How does a small helical protein grip a surface that is greasy in one place and charged in the next? The site on the bacterial copper chaperone PCu(A)C poses this problem. Its strands display flexible, nonpolar methionines, while neighboring loops mix prolines with arginines, so a binder must cover the first region and offer polar partners to the second.

The target sequence is MTHTLERSTMTRLLLSACLLTLAACGQASAPAGPATVAVSDALCRPTPNGRDVTGCYLTLTASQADRLISVGSPVSGLAQIHEMKTENGMMMMGELKDGLALPAGEAVSLAPGGNHIMLLQLKQPLAAGEQVPLTLTFEHAQPVGVRAAVGQPPAAS

The starting binder, 66 residues long, is QSLEEEILKLARELAEEPYEEEDAYMFFDYKLEQLIKEYPGEEQEEIRRRELRRFQAELEAAKKAR

Folding the sequences together gives this model.
Amino acid sequence: MTHTLERSTMTRLLLSACLLTLAACGQASAPAGPATVAVSDALCRPTPNGRDVTGCYLTLTASQADRLISVGSPVSGLAQIHEMKTENGMMMMGELKDGLALPAGEAVSLAPGGNHIMLLQLKQPLAAGEQVPLTLTFEHAQPVGVRAAVGQPPAAS
Amino acid sequence: QSLEEEILKLARELAEEPYEEEDAYMFFDYKLEQLIKEYPGEEQEEIRRRELRRFQAELEAAKKAR
Repeated sequence: MTHTLERSTMTRLLLSACLLTLAACGQASAPAGPATVAVSDALCRPTPNGRDVTGCYLTLTASQADRLISVGSPVSGLAQIHEMKTENGMMMMGELKDGLALPAGEAVSLAPGGNHIMLLQLKQPLAAGEQVPLTLTFEHAQPVGVRAAVGQPPAAS
Repeated sequence: QSLEEEILKLARELAEEPYEEEDAYMFFDYKLEQLIKEYPGEEQEEIRRRELRRFQAELEAAKKAR
């Protein structure tokens, strides 16, 4: 009776639904081409009065899901990826020891008041107008070298 | 001694200099970490939070004096 016809129709509809589901999953997982990371707007703060610590900022855009693992520079003995957050009205900094996630195709900003690169144990002062070589290492993309300008970032206001 | 006095001196010196707040905070936090390195790790975190709070207060006081 009517139950038998409904079962046959549902079987064919289920097969069609499975095809649609497979197509959606396939598109979400396929990266196109080699993993790359574009770096823009690289800037490091100057170091007045002979300070041996500074912060650097930049924007990262990964071609496929990736992670900034580490940073290096010949001008410093140590470079770290940090976050800055406000907790209970107090600014708190911490190292991102597991690096920084880079979603595919999304511009990720390291900027004042947020994520940033710390250059520690600077071997010499950084003056406005100079450039700082940075080497960025990623989980999937090849390392990227950039020359960051030295200057004050825009105020976070 | 002197550790507490040294930390406070650093905080006040940085609060008096022309600077962006984040710039001074980065330097203070790193130097604080070096100064307290010989303490046990759980005590280091307690000292770090206390002294960062004090530093933020010194920065606010210096801003009002300008």

Every structure here is computed, and effects on binding are judged by a model's appraisal of the interface, not by measurement.

At the start, the binder's second helix lays Y25, M26, F27 and Y30 across the target's strands, and its third helix rests on target M90 and M92. Acidic residues in and just after the preceding loop face target R45 and R51. Each round edits the baseline, the best design so far.

Round 1 changes E to D at position 17, in the binder's loop, and Q to R at position 56, in its third helix. The pair ranks better. The shorter D17 trades a salt bridge with target R51 for a backbone hydrogen bond, while binder P18 also bonds to R51 and binder Y19 settles against target P46. R56 keeps the glutamine's contacts with target G89 and M90 but loses its bond to the M91 backbone. A closer fit of the loop may explain the gain, though neither edit is tested alone. Both enter the baseline.

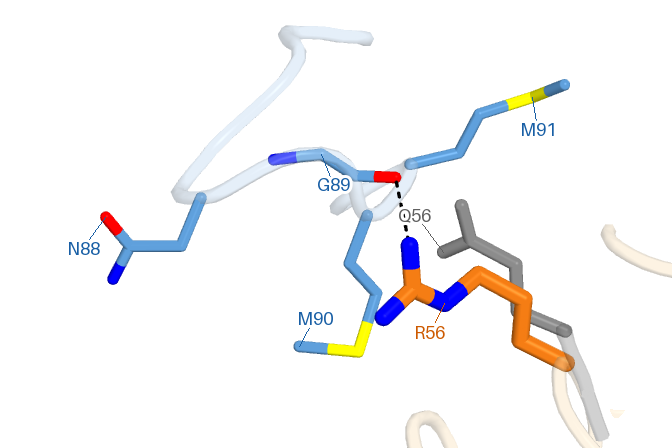
Q to R at position 56 near target G89, M90 and M91, with the old side chain gray, the new one orange and target residues blue. Each close-up shows one of several predicted models, with close polar atoms joined by dashes; the text follows the consensus of the predictions, so the two can differ.

Round 2 tries D to A at position 29, in the second helix, and L to Q at position 52, in the third. This variant underperforms in silico. A29 still touches target M93, and Q52 stays against target M92 while bonding to the M93 backbone, but binder R48 loses its own bond to that backbone. A polar amide may suit the methionine surface less well than leucine. The baseline stands.

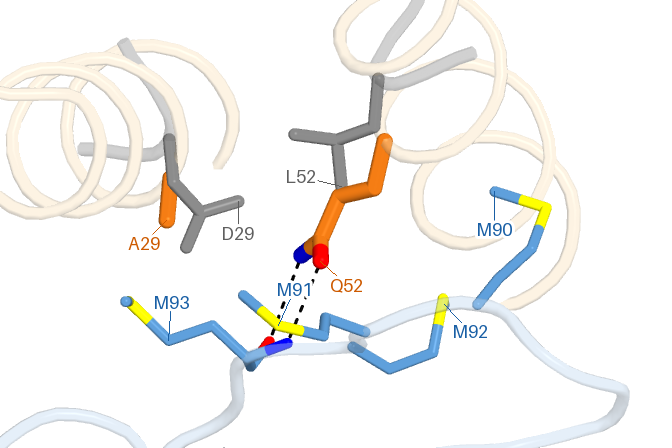
L to Q at position 52 and D to A at position 29, beside target M90 through M93.

Round 3 combines D to E at position 17 with E to R at position 45, in the third helix, and ranks far worse. E17 recovers its salt bridge to target R51, but the backbone bonds to that arginine disappear, as does binder Y19's contact with target P46. Position 45 has no lasting contact with either side chain, so the visible damage lies mainly in the loop. Neither edit is kept.

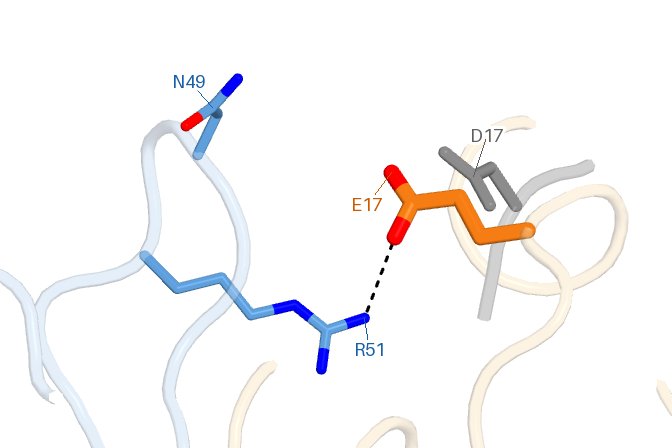
D to E at position 17, with target N49 and R51.

In round 4 the edits are P to D at position 18, D to A at position 29 and E to R at position 45. They are predicted to be highly damaging. D18 merely grazes target N49, both backbone bonds to target R51 vanish, and binder Y19 leaves target P46 and P48. A29 stays on target M93, and the new arginine again finds no partner. Removing the rigid proline may loosen the loop.

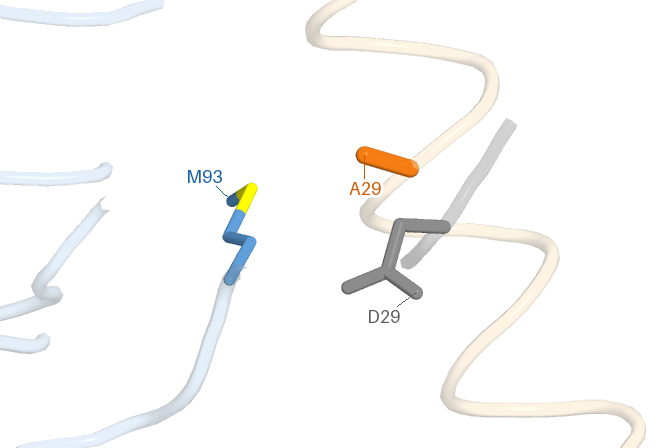
D to A at position 29, beside target M93.

Round 5 pairs E to I at position 20, in the loop, with L to Q at position 52. The result ranks far below the baseline. The binder shifts, losing its backbone bonds to target R51. I20 only brushes that arginine, and Q52 leaves target M92 for a glancing contact with M90. Both designs carrying Q52 fare badly, though it has company each time.

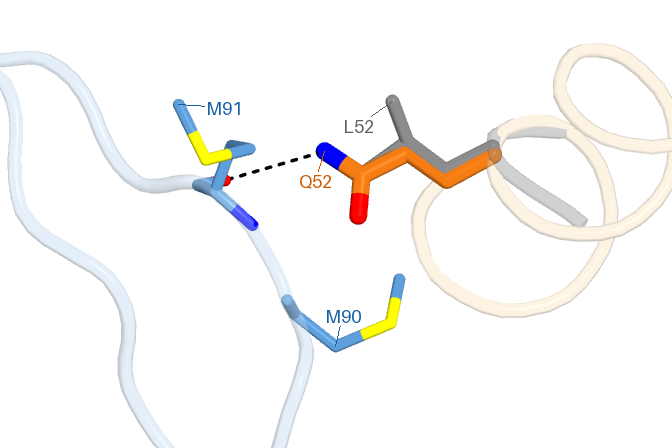
L to Q at position 52 near target M90 and M91, with the old binder overlaid on the new pose.

Round 6 makes D to E at position 17 and K to L at position 31, in the second helix. The combination is predicted to be tolerated, ranking about level. L31 gives up lysine's salt bridge with target D52 and lies against target R51, whose long side chain offers nonpolar surface. The binder repositions: E17 bonds to the target N49 backbone, and the first helix joins in, with E13 pairing with target R51 and L14 covering target P48. These gains seem to offset the losses, and the baseline is unchanged.

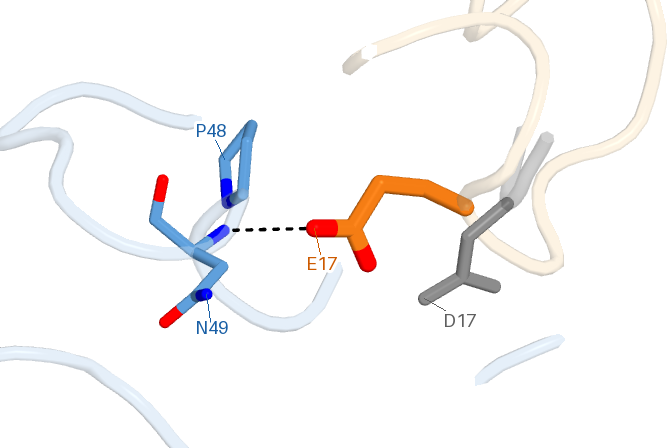
D to E at position 17 near target P48 and N49, with the old binder overlaid on the new pose.

Round 7 edits the start of the second helix, E to R at position 21 and D to E at position 23. It ranks far worse, and no reliable complex emerges. In the baseline, E21 has no steady partner, whereas D23 pairs with target R45 and bonds to target Q152. A longer acid might fit poorly there, or added positive charge might repel the target's arginines.

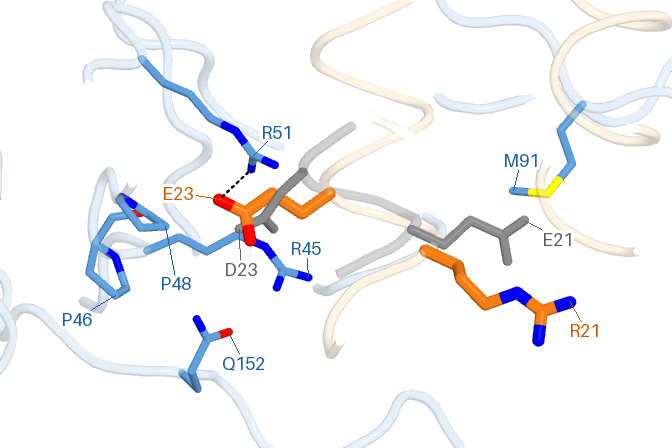
D to E at position 23 and E to R at position 21, with target R45, R51 and Q152.

Round 8 brings E to R at position 20 and D to M at position 29, which together are expected to hurt badly. The binder cannot be placed with confidence. E20 had only skimmed target R45 and Q152, but an arginine there would bring like charges together. The share due to M29, replacing an acid that lay on target M93, is unknown.

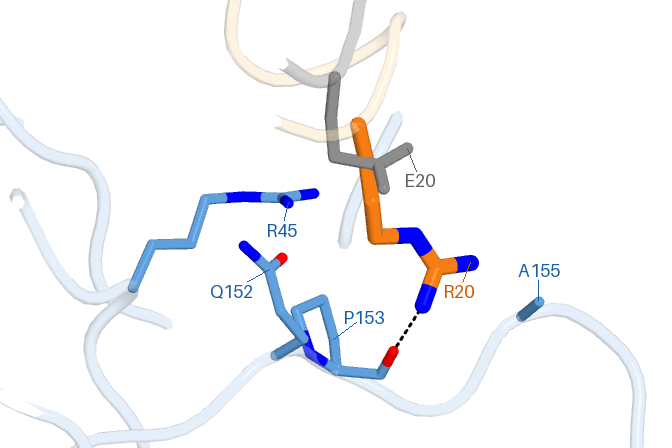
E to R at position 20, near target R45 and Q152.

Round 9 changes L to F at position 14, in the first helix, D to A at position 17 and Y to M at position 19. The variant underperforms severely in silico and has no dependable pose. L14 had scarcely reached target R51, but D17 bonded to it and Y19 covered target P46 and P48. Aromatic rings stack well on prolines, which methionine may not reproduce.

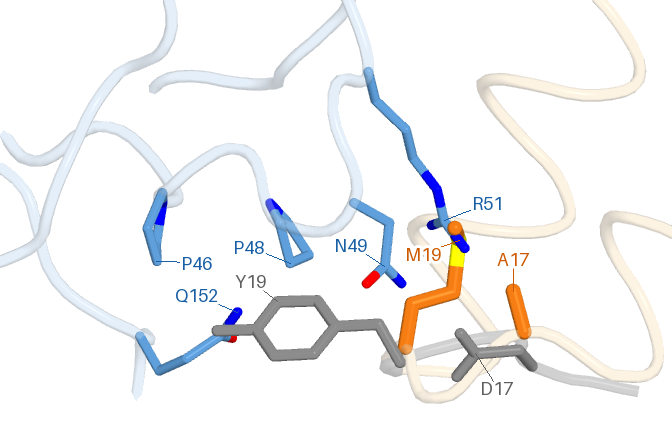
Y to M at position 19 and D to A at position 17, laid onto the earlier pose beside target P46, P48 and R51.

Round 10 introduces D to T at position 17 and R to I at position 48, in the third helix. It ranks much worse, with the binder's placement uncertain. The old residues bonded to target R51 and M93, on opposite sides of the site. Isoleucine's side chain cannot donate a hydrogen bond to the M93 backbone, a plausible part of the loss.

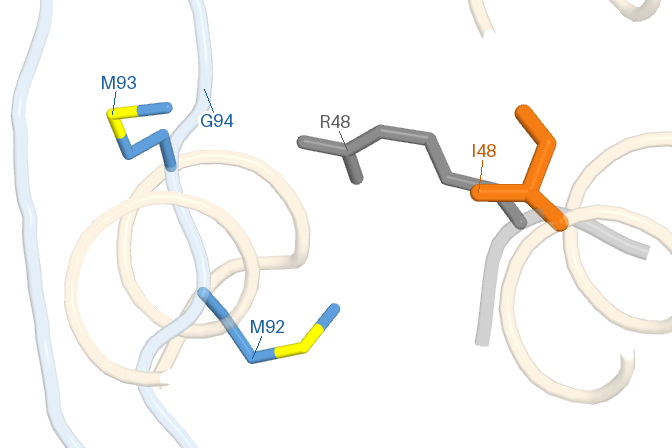
R to I at position 48, laid onto the earlier pose beside target M92, M93 and G94.

Round 11 turns acids into amides: D to N at position 17, E to Q at position 20 and E to N at position 21. The set is predicted to be very damaging and yields no credible pose. Only D17 had a firm contact, with target R51, so the acids' collective charge may matter near the target's arginines.

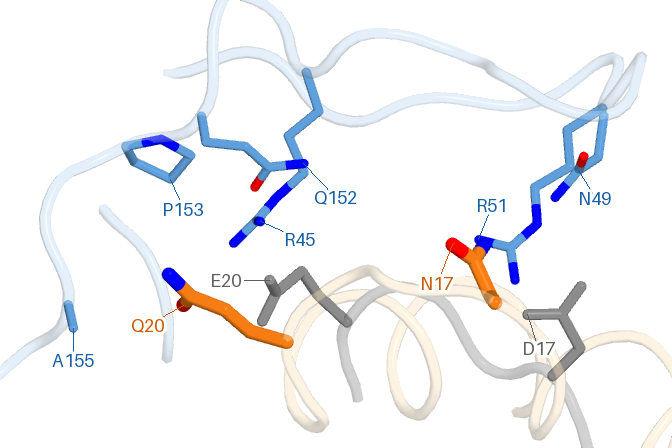
D to N at position 17 and E to Q at position 20, with target R45, N49 and R51.

With D to T at position 23 and K to R at position 31, round 12 ranks about even. T23 still touches target R45 but loses the salt bridge and the bond to target Q152, while R31 lets go of target D52. Binder E20 now pairs with target R45, suggesting that a neighboring acid can stand in. The edits are not adopted.

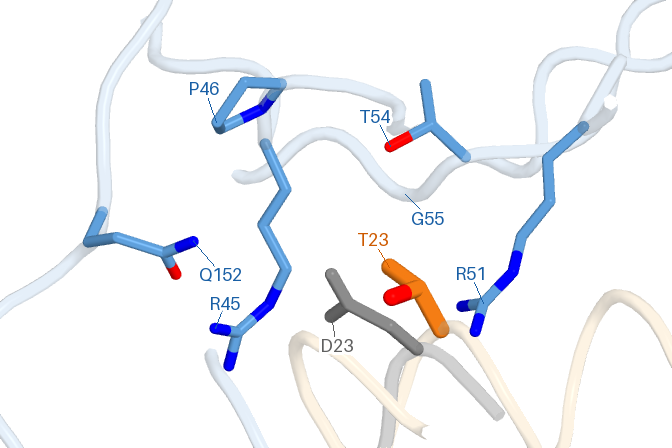
D to T at position 23, with target R45, P46 and Q152.

Round 13 applies E to L at position 20, M to F at position 26 and K to R at position 31, and is expected to hurt substantially. F26, in the second helix, retains target M93, H116 and M118 but exchanges R45 and G55 for M84. L20 meets target P48, and R31 preserves the salt bridge to target D52. The pose moves and the backbone bonds to target R51 break, perhaps because a rigid ring fits less readily than pliable methionine.

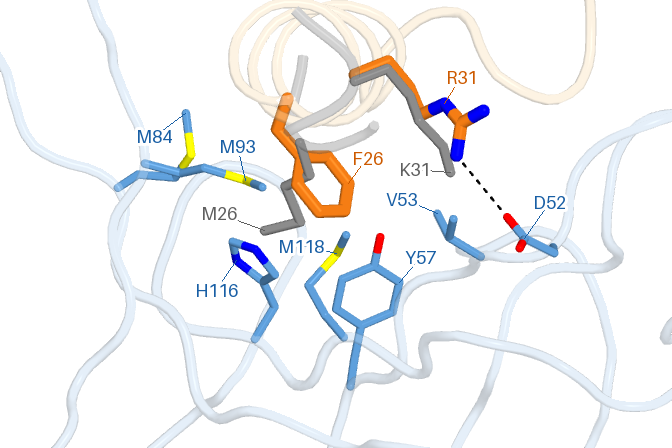
M to F at position 26 and K to R at position 31 near target D52, M93, H116 and M118, with the old binder overlaid on the new pose.

Round 14 tests E to Y at position 20 and D to I at position 29. It too ranks far worse. Y20 gains packing on target Q152 and P153, and I29 reaches target M91 as well as M93. Yet binder P18 loses its bond to target R51, and binder E22 parts from target R45 and Y57. The extra nonpolar contact apparently fails to repay these losses and the removal of two acids.

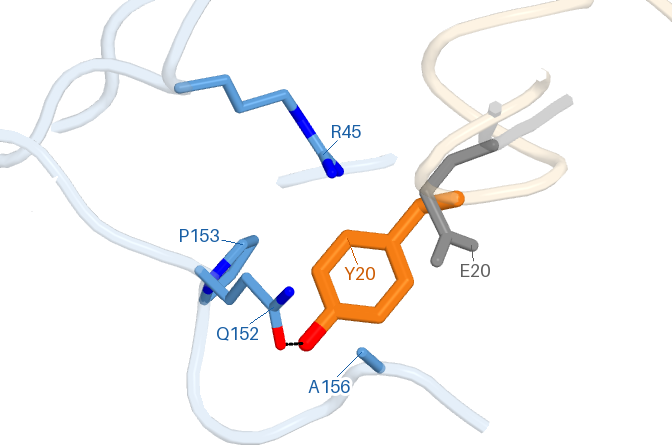
E to Y at position 20, with target R45, Q152 and P153.

Round 15 alters the second helix with E to D at position 22, F to E at position 27 and Y to T at position 30. The design falls far behind in silico, without a trustworthy pose. E22 had linked target R45, Y57 and G113, while the two rings covered target V53 and, between them, R51 and L120. Smaller polar replacements probably leave that surface poorly covered.

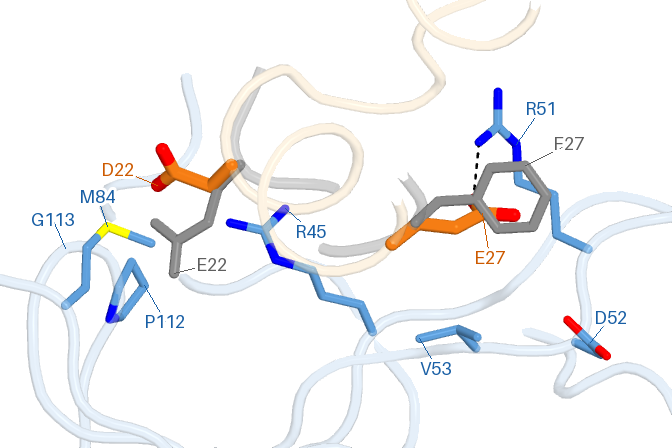
E to D at position 22 and F to E at position 27, with target R45, R51, V53 and G113.

Round 16 edits the third helix: R to V at position 48, R to A at position 49 and R to E at position 53. These are predicted to be strongly damaging, and no convincing complex forms. The arginines had supplied a bond to the target M93 backbone, a salt bridge to target E87, and packing on target M90 and M92. The replacements presumably lack the reach and charge for this work.

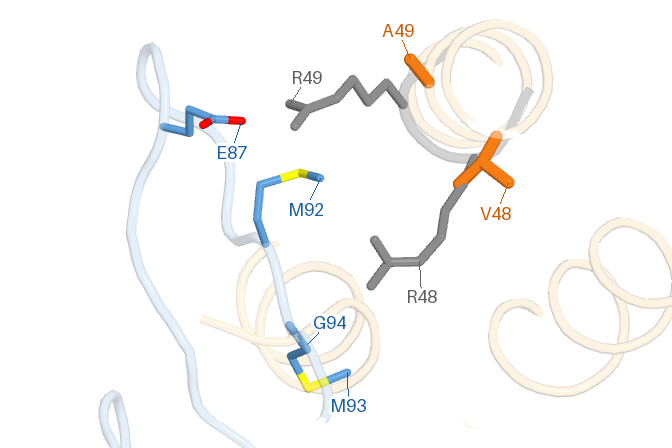
R to A at position 49 and R to V at position 48, laid onto the earlier pose beside target E87, M92 and M93.

Round 17 makes two conservative edits, Y to F at position 19 and D to E at position 23, and ranks worse. F19 keeps target P48 but slides from P46 toward R51. E23 holds the salt bridge to target R45 while losing target Q152, and the loop's backbone bonds to target R51 disappear. Even small changes in shape seem able to unseat this loop.

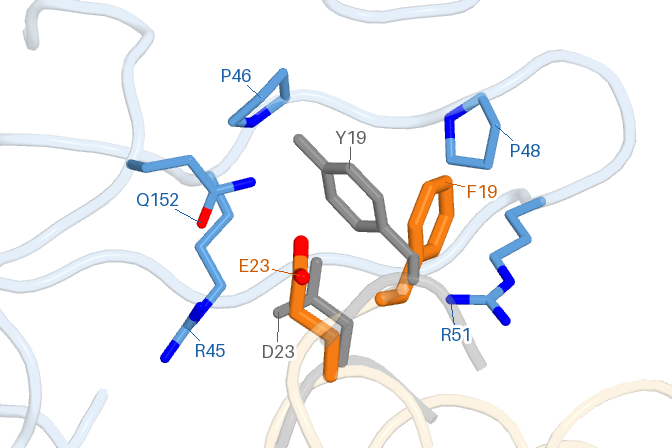
D to E at position 23 and Y to F at position 19, with target R45, P46, P48 and R51.

Round 18 combines D to E at position 17, K to L at position 31 and E to R at position 45. It outperforms the baseline in silico, and all three edits are kept. The binder shifts much as in round 6: L31 lies on target R51, E17 bonds to target N49, and binder E13 and L14 engage target R51 and P48. Only L31 separates this design from the poor one of round 3, so leucine is predicted to be advantageous in this setting, perhaps by favoring the shifted pose. Only binder R45 separates it from round 6, so that edit is also expected to help here. It has no steady target contact, and the contacts do not explain its benefit.

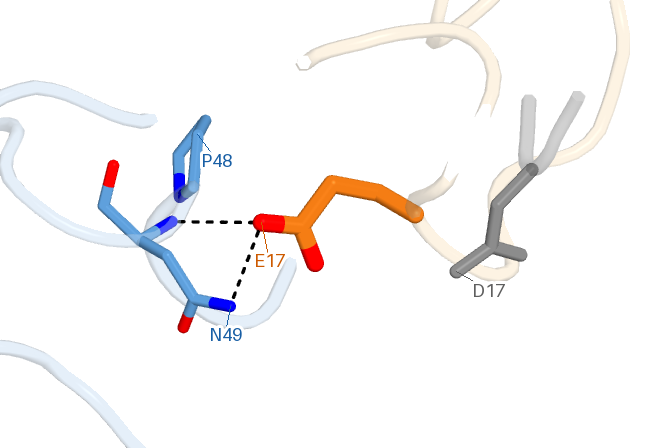
D to E at position 17 beside target P48 and N49, with the old binder overlaid on the new pose.

The round 18 design is the best overall, ranking far better than the start with a confidently predicted interface. Position 17 is back to glutamate, so the net edits are K to L at position 31, E to R at position 45 and Q to R at position 56.

Its sequence is QSLEEEILKLARELAEEPYEEEDAYMFFDYLLEQLIKEYPGEEQREIRRRELRRFRAELEAAKKAR

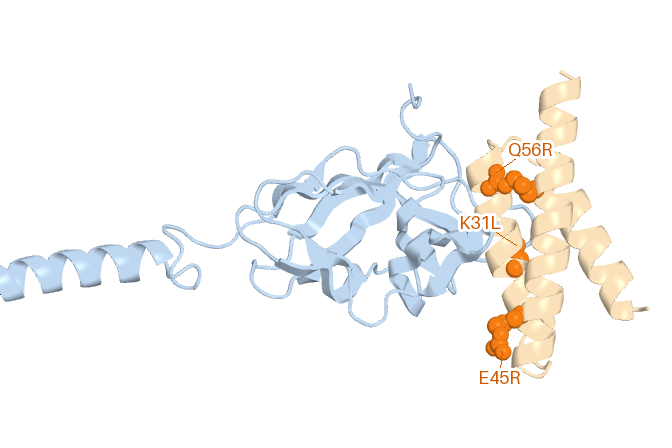
The final complex, with the target pale blue, the binder pale orange and side chains that differ from the start as orange spheres.

For this target, the predictions favor a nonpolar face on the binder's second helix: aromatic rings at positions 25, 27 and 30 and a flexible methionine at 26, covering target M91, V53, M118 and L120. On the third helix, they favor leucine at 52 and long arginines at 48 and 53 against the target's methionines. Toward the target's loops, the preferred arrangement has acids at binder positions 13 and 23 for target R51 and R45, glutamate at 17 for N49, and L14 and Y19 on P48. Leucine at 31 on target R51 is favored together with glutamate at 17 and arginine at 45.

Designs rank poorly when they strip acids from binder positions 20 to 22 or 29, replace the loop's P18 or Y19, or put polar residues in place of F27, Y30 or L52. These warnings come from combined edits, so they apply more securely to regions than to single residues. The computed preference is for nonpolar cover over the methionine-rich strands, bordered by an acidic edge facing the target's arginines.